Biochemist: The target is a fucolectin tachylectin-4 pentraxin-1 domain-containing protein from Euteleosteomorpha: FLFLYFFFLNVSYTGYPLPNVALKGEATQSSTLSFATASKAIDGRRNSFYSDGFCSHTAKDETNPWWRVDLQRSFTITAVKVTNRGDCCAERLDGAEIRIGNSLENNGNNNPRCASISHINAGKTYTFQCDGGSMEGRFVNVFLPGQKKTLTLCEVEVYAAPQNGNQNPR

The binder is a nanobody, numbered sequentially rather than by an antibody scheme: EVQLVESGGGLVQPGGSLRLSCAASGYILGIIIMGWYRQAPGKGREFVAAINWDGKTFYADSVKGRFTISRDNSKNTVYLQMNSLRAEDTAVYYCAAEGDSSTIPFYWGQGTQVTVSS

Here is the predicted structure of the unmutated complex.
Amino acid sequence: FLFLYFFFLNVSYTGYPLPNVALKGEATQSSTLSFATASKAIDGRRNSFYSDGFCSHTAKDETNPWWRVDLQRSFTITAVKVTNRGDCCAERLDGAEIRIGNSLENNGNNNPRCASISHINAGKTYTFQCDGGSMEGRFVNVFLPGQKKTLTLCEVEVYAAPQNGNQNPR
Amino acid sequence: EVQLVESGGGLVQPGGSLRLSCAASGYILGIIIMGWYRQAPGKGREFVAAINWDGKTFYADSVKGRFTISRDNSKNTVYLQMNSLRAEDTAVYYCAAEGDSSTIPFYWGQGTQVTVSS
């Protein structure tokens, strides 16, 4: 009786992720087309209209373009949400990699892979949970390997495990 | 398929003004942004200003408050009014157009020289 009650209570109290920690981050990217700076992807809006100034955009036809947010400190990251461009060109994001870690070697693109983006429908937001579970990282990259690539991101959201005052990494 | 023709470049003294024009012709139905880039000798092309089809404007920080982009839809023409010109504004200015499809290329004009000489 009591341990059944205890099981139900424990399931009910499983934690929720922290709010989007990318909002206070600093974004950079490999190149910038026109007005579409990297910070457009962390402005807190899932508006997918690049032509209205809501998305980041690299130069067209770049080799290995990337986008990165510096979260300013390391987090235990549990999910990343990505909003794709909705006013055209949704296929351009196909094959991108979400990389998470604490290194800036190769602009952060050598950090461990959290997930691959096979496809995000135009204007939609997909949630990516890392393949091996949560990952520690200060830097979150969206990396699009290959030649003649163009990287457009309308929002990137980063969610982390609750901070319970625990400083013991286990 | 889309042709962009710039005009209005020239030689001007510091503090002067020039107005650049870019006329678009051909199959322009899919063009969603028109704008201006510039390239100084030995440097890459840099963004200057853009206007989308709804008339929203965007400017590089280095030109904000001095340059004004506008559009005349009846002539399919985009203008760049350049005021308070400085020596560092010396460059070839390129009109550019961006489409709404991955199959529509980014279009460039041939460029027009702007020289600000002291």
């Amino acid at each position: 009786f009591l341990f059944l009650y205890f099981f139900f209570l424990n399931v009910s109290y499983t934690g929720y992720p922290l709010p989007n920690v990318a909002l206070k981050g600093e974004a950079t990217q490999s190149s910038t087309l026109s007005f579409a700076t990297a910070s457009k992807a962390i402005d807190g809006r899932r508006n997918s209209f690049y032509s209205d100034g809501f998305c980041s955009h690299t130069a067209k036809d770049e080799t290995n373009p990337w986008w990165r947010v510096d979260l300013q400190r390391s987090f235990t990251i549990t999910a990343v949400k990505v909003t794709n461009r909705g006013d055209c060109c949704a296929e351009r994001l196909d094959g991108a990699e979400i990389r998470i870690g604490n290194s800036l070697e190769n602009n952060g693109n050598n950090n461990p892979r959290c997930a691959s983006i096979s496809h995000i429908n135009a204007g939609k937001t997909y949630t990516f949970q890392c393949d091996g579970g949560s990952m520690e990282g200060r830097f979150v990259n969206v990396f699009l390997p290959g030649q003649k690539k163009t990287l457009t991101l309308c929002e990137v959201e980063v969610y982390a495990a609750p901070q319970n005052g625990n400083q013991n990494p286990r | 398929e889309v042709q962009l023709v710039e005009s209005g470049g020239g030689l001007v003294q510091p503090g002067g003004s020039l107005r650049l024009s870019c006329a678009a012709s051909g199959y322009i139905l899919g063009i969603i942004i028109m704008g201006w880039y510039r390239q100084a000798p030995g440097k890459g092309r840099e963004f200057v200003a853009a206007i989308n089809w709804d008339g929203k404007t965007f400017y590089a920080d280095s030109v904000k408050g001095r340059f004004t982009i506008s559009r005349d839809n009846s002539k399919n023409t985009v203008y760049l009014q350049m005021n308070s010109l400085r020596a560092e504004d010396t460059a070839v200015y390129y009109c550019a157009a961006e489409g709404d499809s991955s199959t529509i290329p980014f279009y460039w004009g041939q460029g027009t020289q702007v020289t600000v000489s002291s």

Where do they meet?

Structural biologist: At target loops carrying L33 to F35, K60 and C89, and helical residues Y50 to D52 and E91. Binder I33, F47, A50 and F58 surround target F35, while CDR2 hydrogen-bonds to target D52 and CDR3 reaches toward K60 and E91. All structures and binding effects here are computed and would need testing at the bench.

Biochemist: What does P105V do in the binder's CDR3?

Structural biologist: The proline only grazes target K60. With valine, predicted binding is weaker, and no reliable pose emerges. So slight a contact explains little; the ring may help shape the loop.

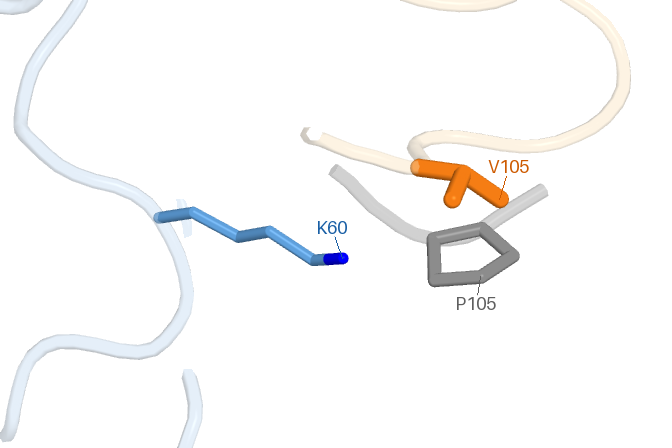
P105V near target K60, with the old side chain gray, the new one orange and target residues blue. These views use one predicted model apiece and draw its polar contacts as dashes; some don't hold up in repeat predictions, and the text doesn't count them.

Biochemist: And F58Y, in CDR2?

Structural biologist: F58 rests against target F35, D52 and G53. The mutation is expected to reduce affinity. The mutant's placement is uncertain, but a snug site might lack room or a partner for the added hydroxyl.

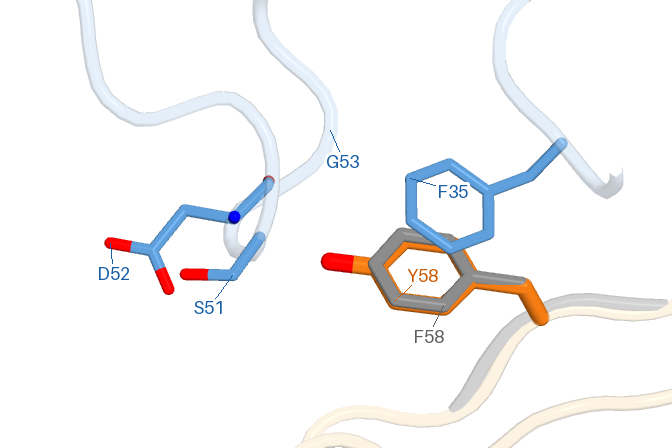
F58Y overlaid on the earlier pose, with target F35, S51, D52 and G53.

Biochemist: What about P105T?

Structural biologist: This replaces the same proline at the edge of target K60, and is predicted to be damaging. The pose is unresolved. Threonine branches like valine, and its hydroxyl apparently does not compensate for losing the ring.

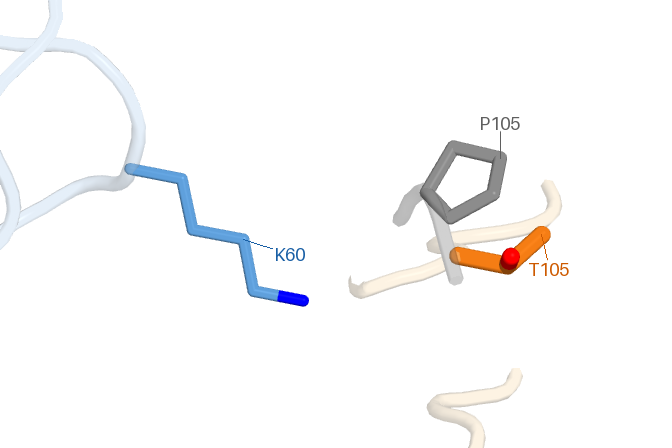
P105T beside target K60.

Biochemist: Suppose N52T, D100G, S101T and P105D come together.

Structural biologist: Binder N52 hydrogen-bonds to target D52 and the S51 backbone. In CDR3, D100 brushes target D87 and C88, S101 brushes C88, C89 and R92, and P105 brushes K60. Predicted binding is weaker, with no dependable pose. The shorter threonine may miss asparagine's hydrogen bonds, but no one mutation can be blamed.

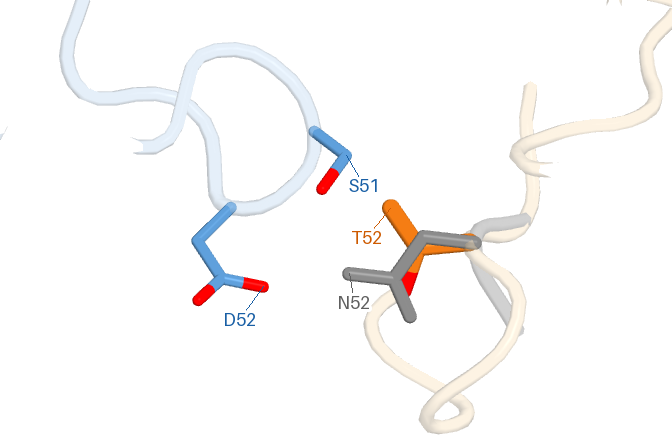
N52T overlaid on the earlier pose, with target S51 and D52.

Biochemist: How does G99N with D100G, S101G and S102G fare?

Structural biologist: In this CDR3 stretch, G99 has no steady contact, D100 and S101 skim the region around target C88, and S102 lies against target C89 and hydrogen-bonds to E91. The set is expected to reduce affinity. No clear pose forms; three consecutive glycines could loosen the loop while removing that serine's bond.

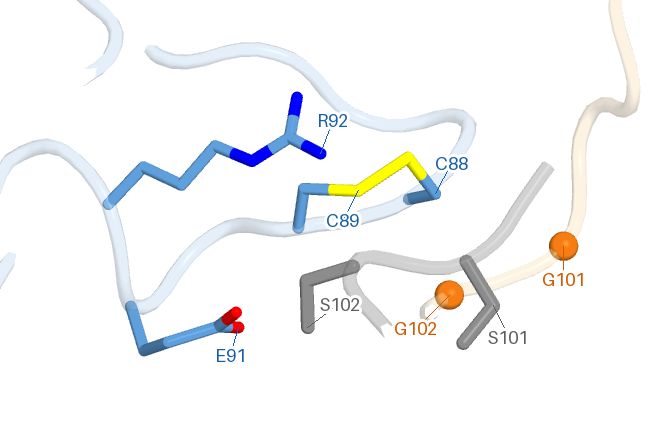
S101G and S102G near target C88, C89, E91 and R92.

Biochemist: What happens with E98V?

Structural biologist: E98, early in CDR3, leans on target Y50 and hydrogen-bonds to it. Valine is predicted to be damaging. The mutant cannot be placed confidently, but a short hydrocarbon side chain could not make that bond.

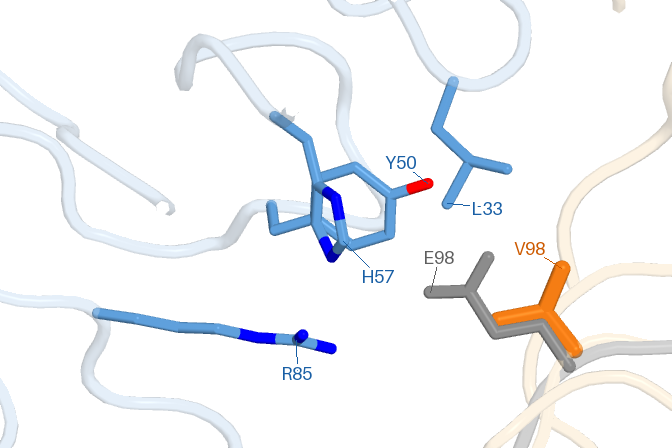
E98V overlaid on the earlier pose, with target L33, Y50, H57 and R85.

Biochemist: And S101R?

Structural biologist: The serine lightly touches target C88, C89 and R92. Predicted binding is stronger, making this mutant the current lead. Arginine still only grazes the two cysteines, so contacts don't explain the gain, though its positive charge might suit nearby target D87 and E91.

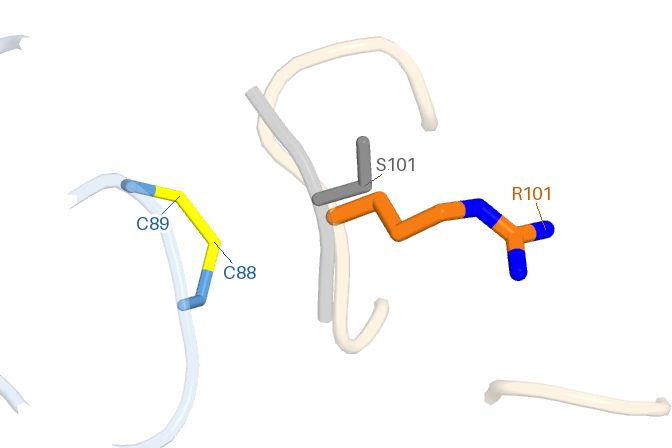
S101R beside target C88 and C89.

Biochemist: With R101 in place, what does T103P do?

Structural biologist: T103, in CDR3, makes no lasting target contact. Proline is expected to reduce affinity sharply, and the pose becomes unreliable. Perhaps it restricts the backbone in a way this version of the loop cannot accommodate.

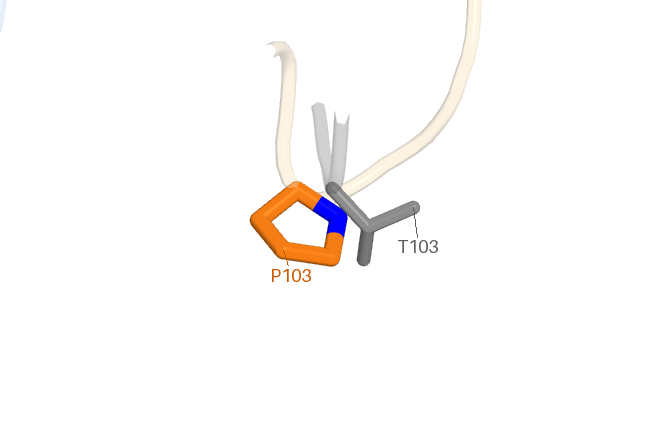
T103P, with no target residue close enough to draw.

Biochemist: What about F58M?

Structural biologist: That removes the ring lying against target F35, D52 and G53. Predicted binding is much weaker, without a trustworthy pose. Methionine is hydrophobic but flexible, so together with the tyrosine result this suggests phenylalanine's exact shape matters.

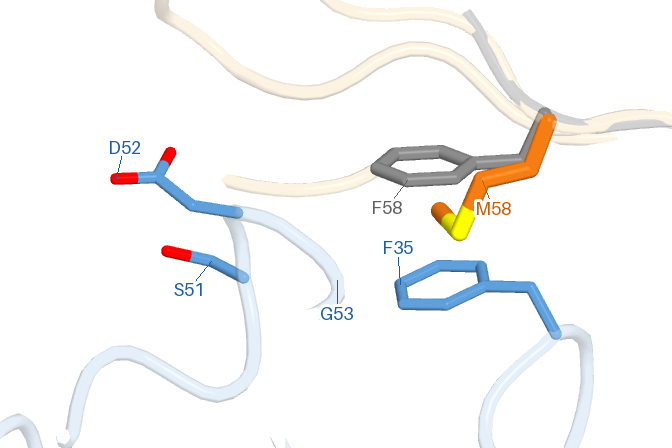
F58M overlaid on the earlier pose, with target F35, S51, D52 and G53.

Biochemist: Take D54H, F58Q, E98L and R101K as a group.

Structural biologist: Binder D54 sits near the like-charged target D52, F58 covers target F35, E98 bonds to target Y50, and R101 skims the cysteines. The group is predicted to be severely damaging, and its pose is uncertain. Any relief of charge repulsion may be outweighed by losing the ring and hydrogen bond, though the effects cannot be separated.

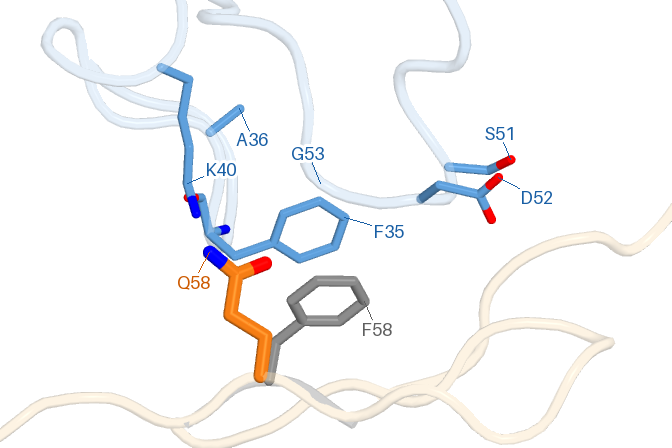
F58Q overlaid on the earlier pose, with target residues including F35, D52 and G53.

Biochemist: And I33E, F58N, S102M and I104M?

Structural biologist: I33, in CDR1, nestles against target F35, Y50 and S51. F58 also meets F35, S102 contacts target C89 and E91, and the I104 backbone bonds to target K60. Predicted binding is far weaker, with no settled pose. Putting charged and polar groups around the target's phenylalanine is one plausible cause.

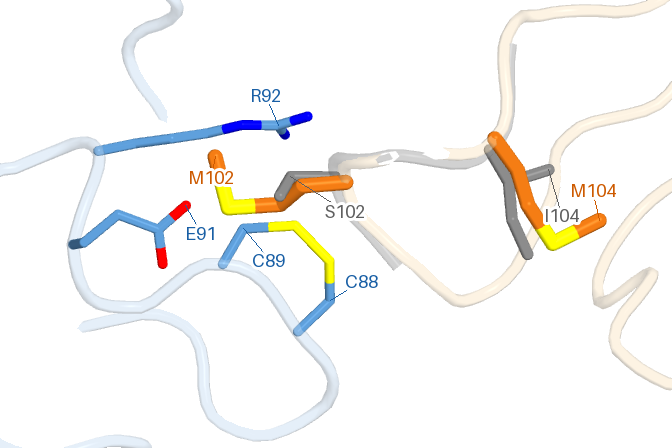
S102M and I104M overlaid on the earlier pose, with target C88, C89, E91 and R92.

Biochemist: Does P105V behave differently alongside R101?

Structural biologist: The proline still just brushes target K60, and valine is expected to reduce affinity greatly against the current lead. Again there is no reliable pose, so arginine apparently cannot offset the change to the loop.

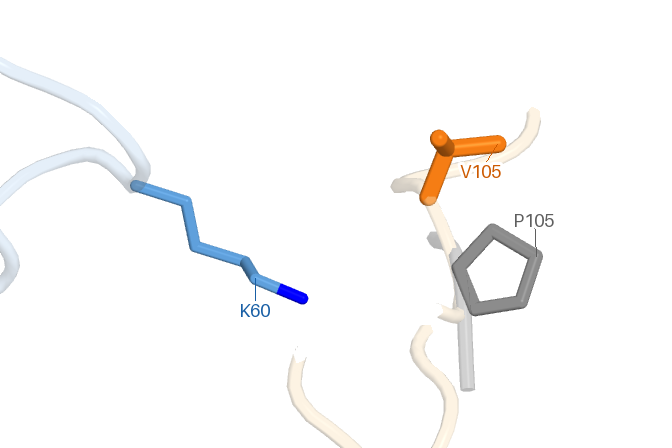
P105V in the R101 background, near target K60.

Biochemist: What does S102E do?

Structural biologist: The serine contacts target C89 and hydrogen-bonds to E91. Glutamate is predicted to be tolerated, with essentially no change, so the current lead keeps serine. The new side chain forms a salt bridge with target R92, probably trading one useful interaction for another.

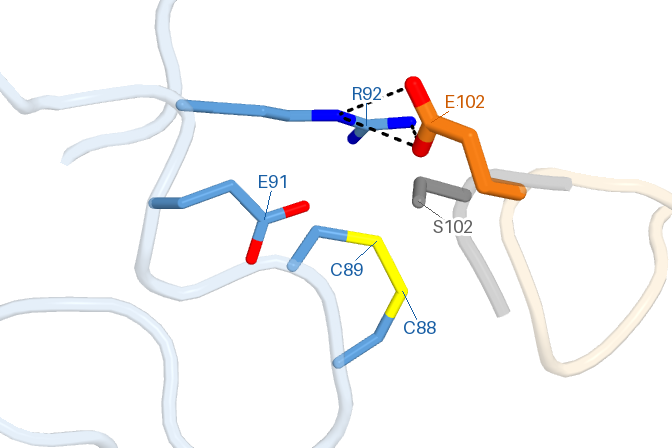
S102E near target C88, C89, E91 and R92.

Biochemist: What about W53R, G99E, T103P and P105D together?

Structural biologist: W53, in CDR2, grazes target S51, and P105 grazes target K60; G99 and T103 have no steady partners. Predicted binding is much stronger, and all four mutations enter the current lead.

Binder D105 now rests on target L33 and A59 and hydrogen-bonds to the K60 backbone. The E99 backbone also bonds to K60, P103 brushes K60 and D61, and R53 has no steady contact. Binder E98 gains packing and a salt bridge with K60, and I32 meets target Y50, while S102 loses C89 and E91 and I104 loses its K60 bond.

CDR3 seems to rearrange around the target's lysine. No single mutation earns the credit: T103P alone and P105D in another combination both gave weaker predicted binding, so context appears decisive.

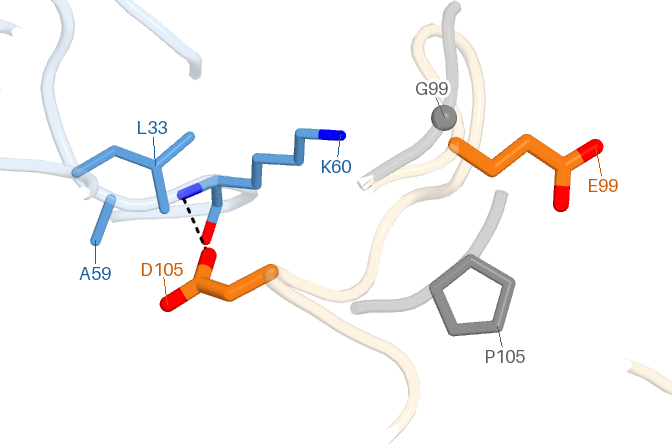
P105D and G99E near target L33, A59 and K60, with the old binder overlaid on the new pose.

Biochemist: And I28T, in CDR1?

Structural biologist: I28 has no regular contact with the target. Predicted binding is about the same, and the mutation is not kept. Threonine makes no steady contact either, which probably explains the indifference.

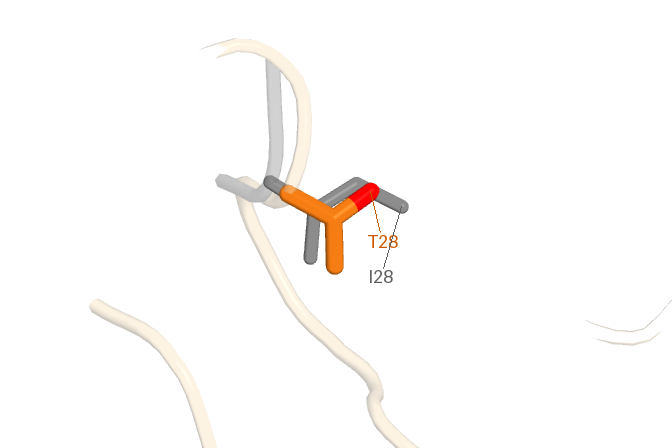
I28T, with no target residue close enough to draw.

Biochemist: What does F106N do?

Structural biologist: F106, in CDR3, lies against target L33. Asparagine is expected to enhance affinity and joins the current lead. It hardly touches L33, but binder E98 now packs there and hydrogen-bonds to target S34, giving up its Y50 packing and K60 contacts. Removing the bulky ring may let the glutamate settle better.

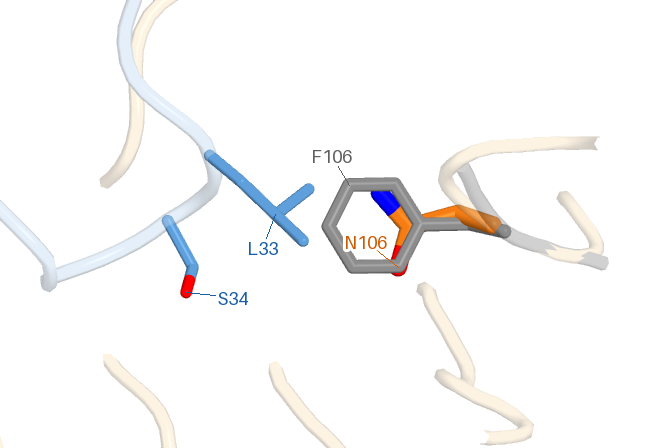
F106N near target L33 and S34.

Biochemist: Which design comes out best overall?

Structural biologist: The one carrying W53R, G99E, S101R, T103P, P105D and F106N, with a confidently modelled interface and far stronger predicted binding than the start: EVQLVESGGGLVQPGGSLRLSCAASGYILGIIIMGWYRQAPGKGREFVAAINRDGKTFYADSVKGRFTISRDNSKNTVYLQMNSLRAEDTAVYYCAAEEDRSPIDNYWGQGTQVTVSS

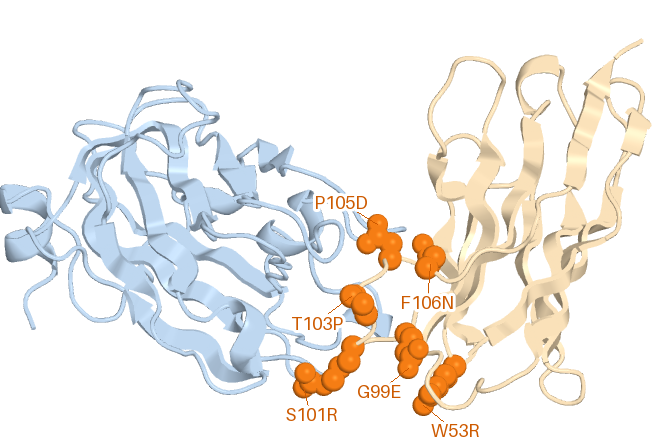
The final complex, with the target pale blue, the binder pale orange and side chains that differ from the start as orange spheres.

Biochemist: So what does this target want from a binder?

Structural biologist: The predictions favor hydrophobic packing around target F35, from binder I33, F47, A50 and especially phenylalanine at 58. Polar groups border that patch: binder Y37 bonds to target S34, N52 and K56 to target D52, and E98 to target S34 and Y50.

They also favor a CDR3 that holds target K60 through backbone hydrogen bonds involving binder 99, 100, 102 and 105. In the final model, binder D100 pairs with target R85 and R101 with target E91, while position 106 does better with asparagine than phenylalanine.

They argue against replacing binder F58, making position 98 hydrophobic or filling the loop with glycine. T103P and P105D are favored only in their combination with G99E and W53R; lone substitutions at 103 or 105 are predicted to be damaging.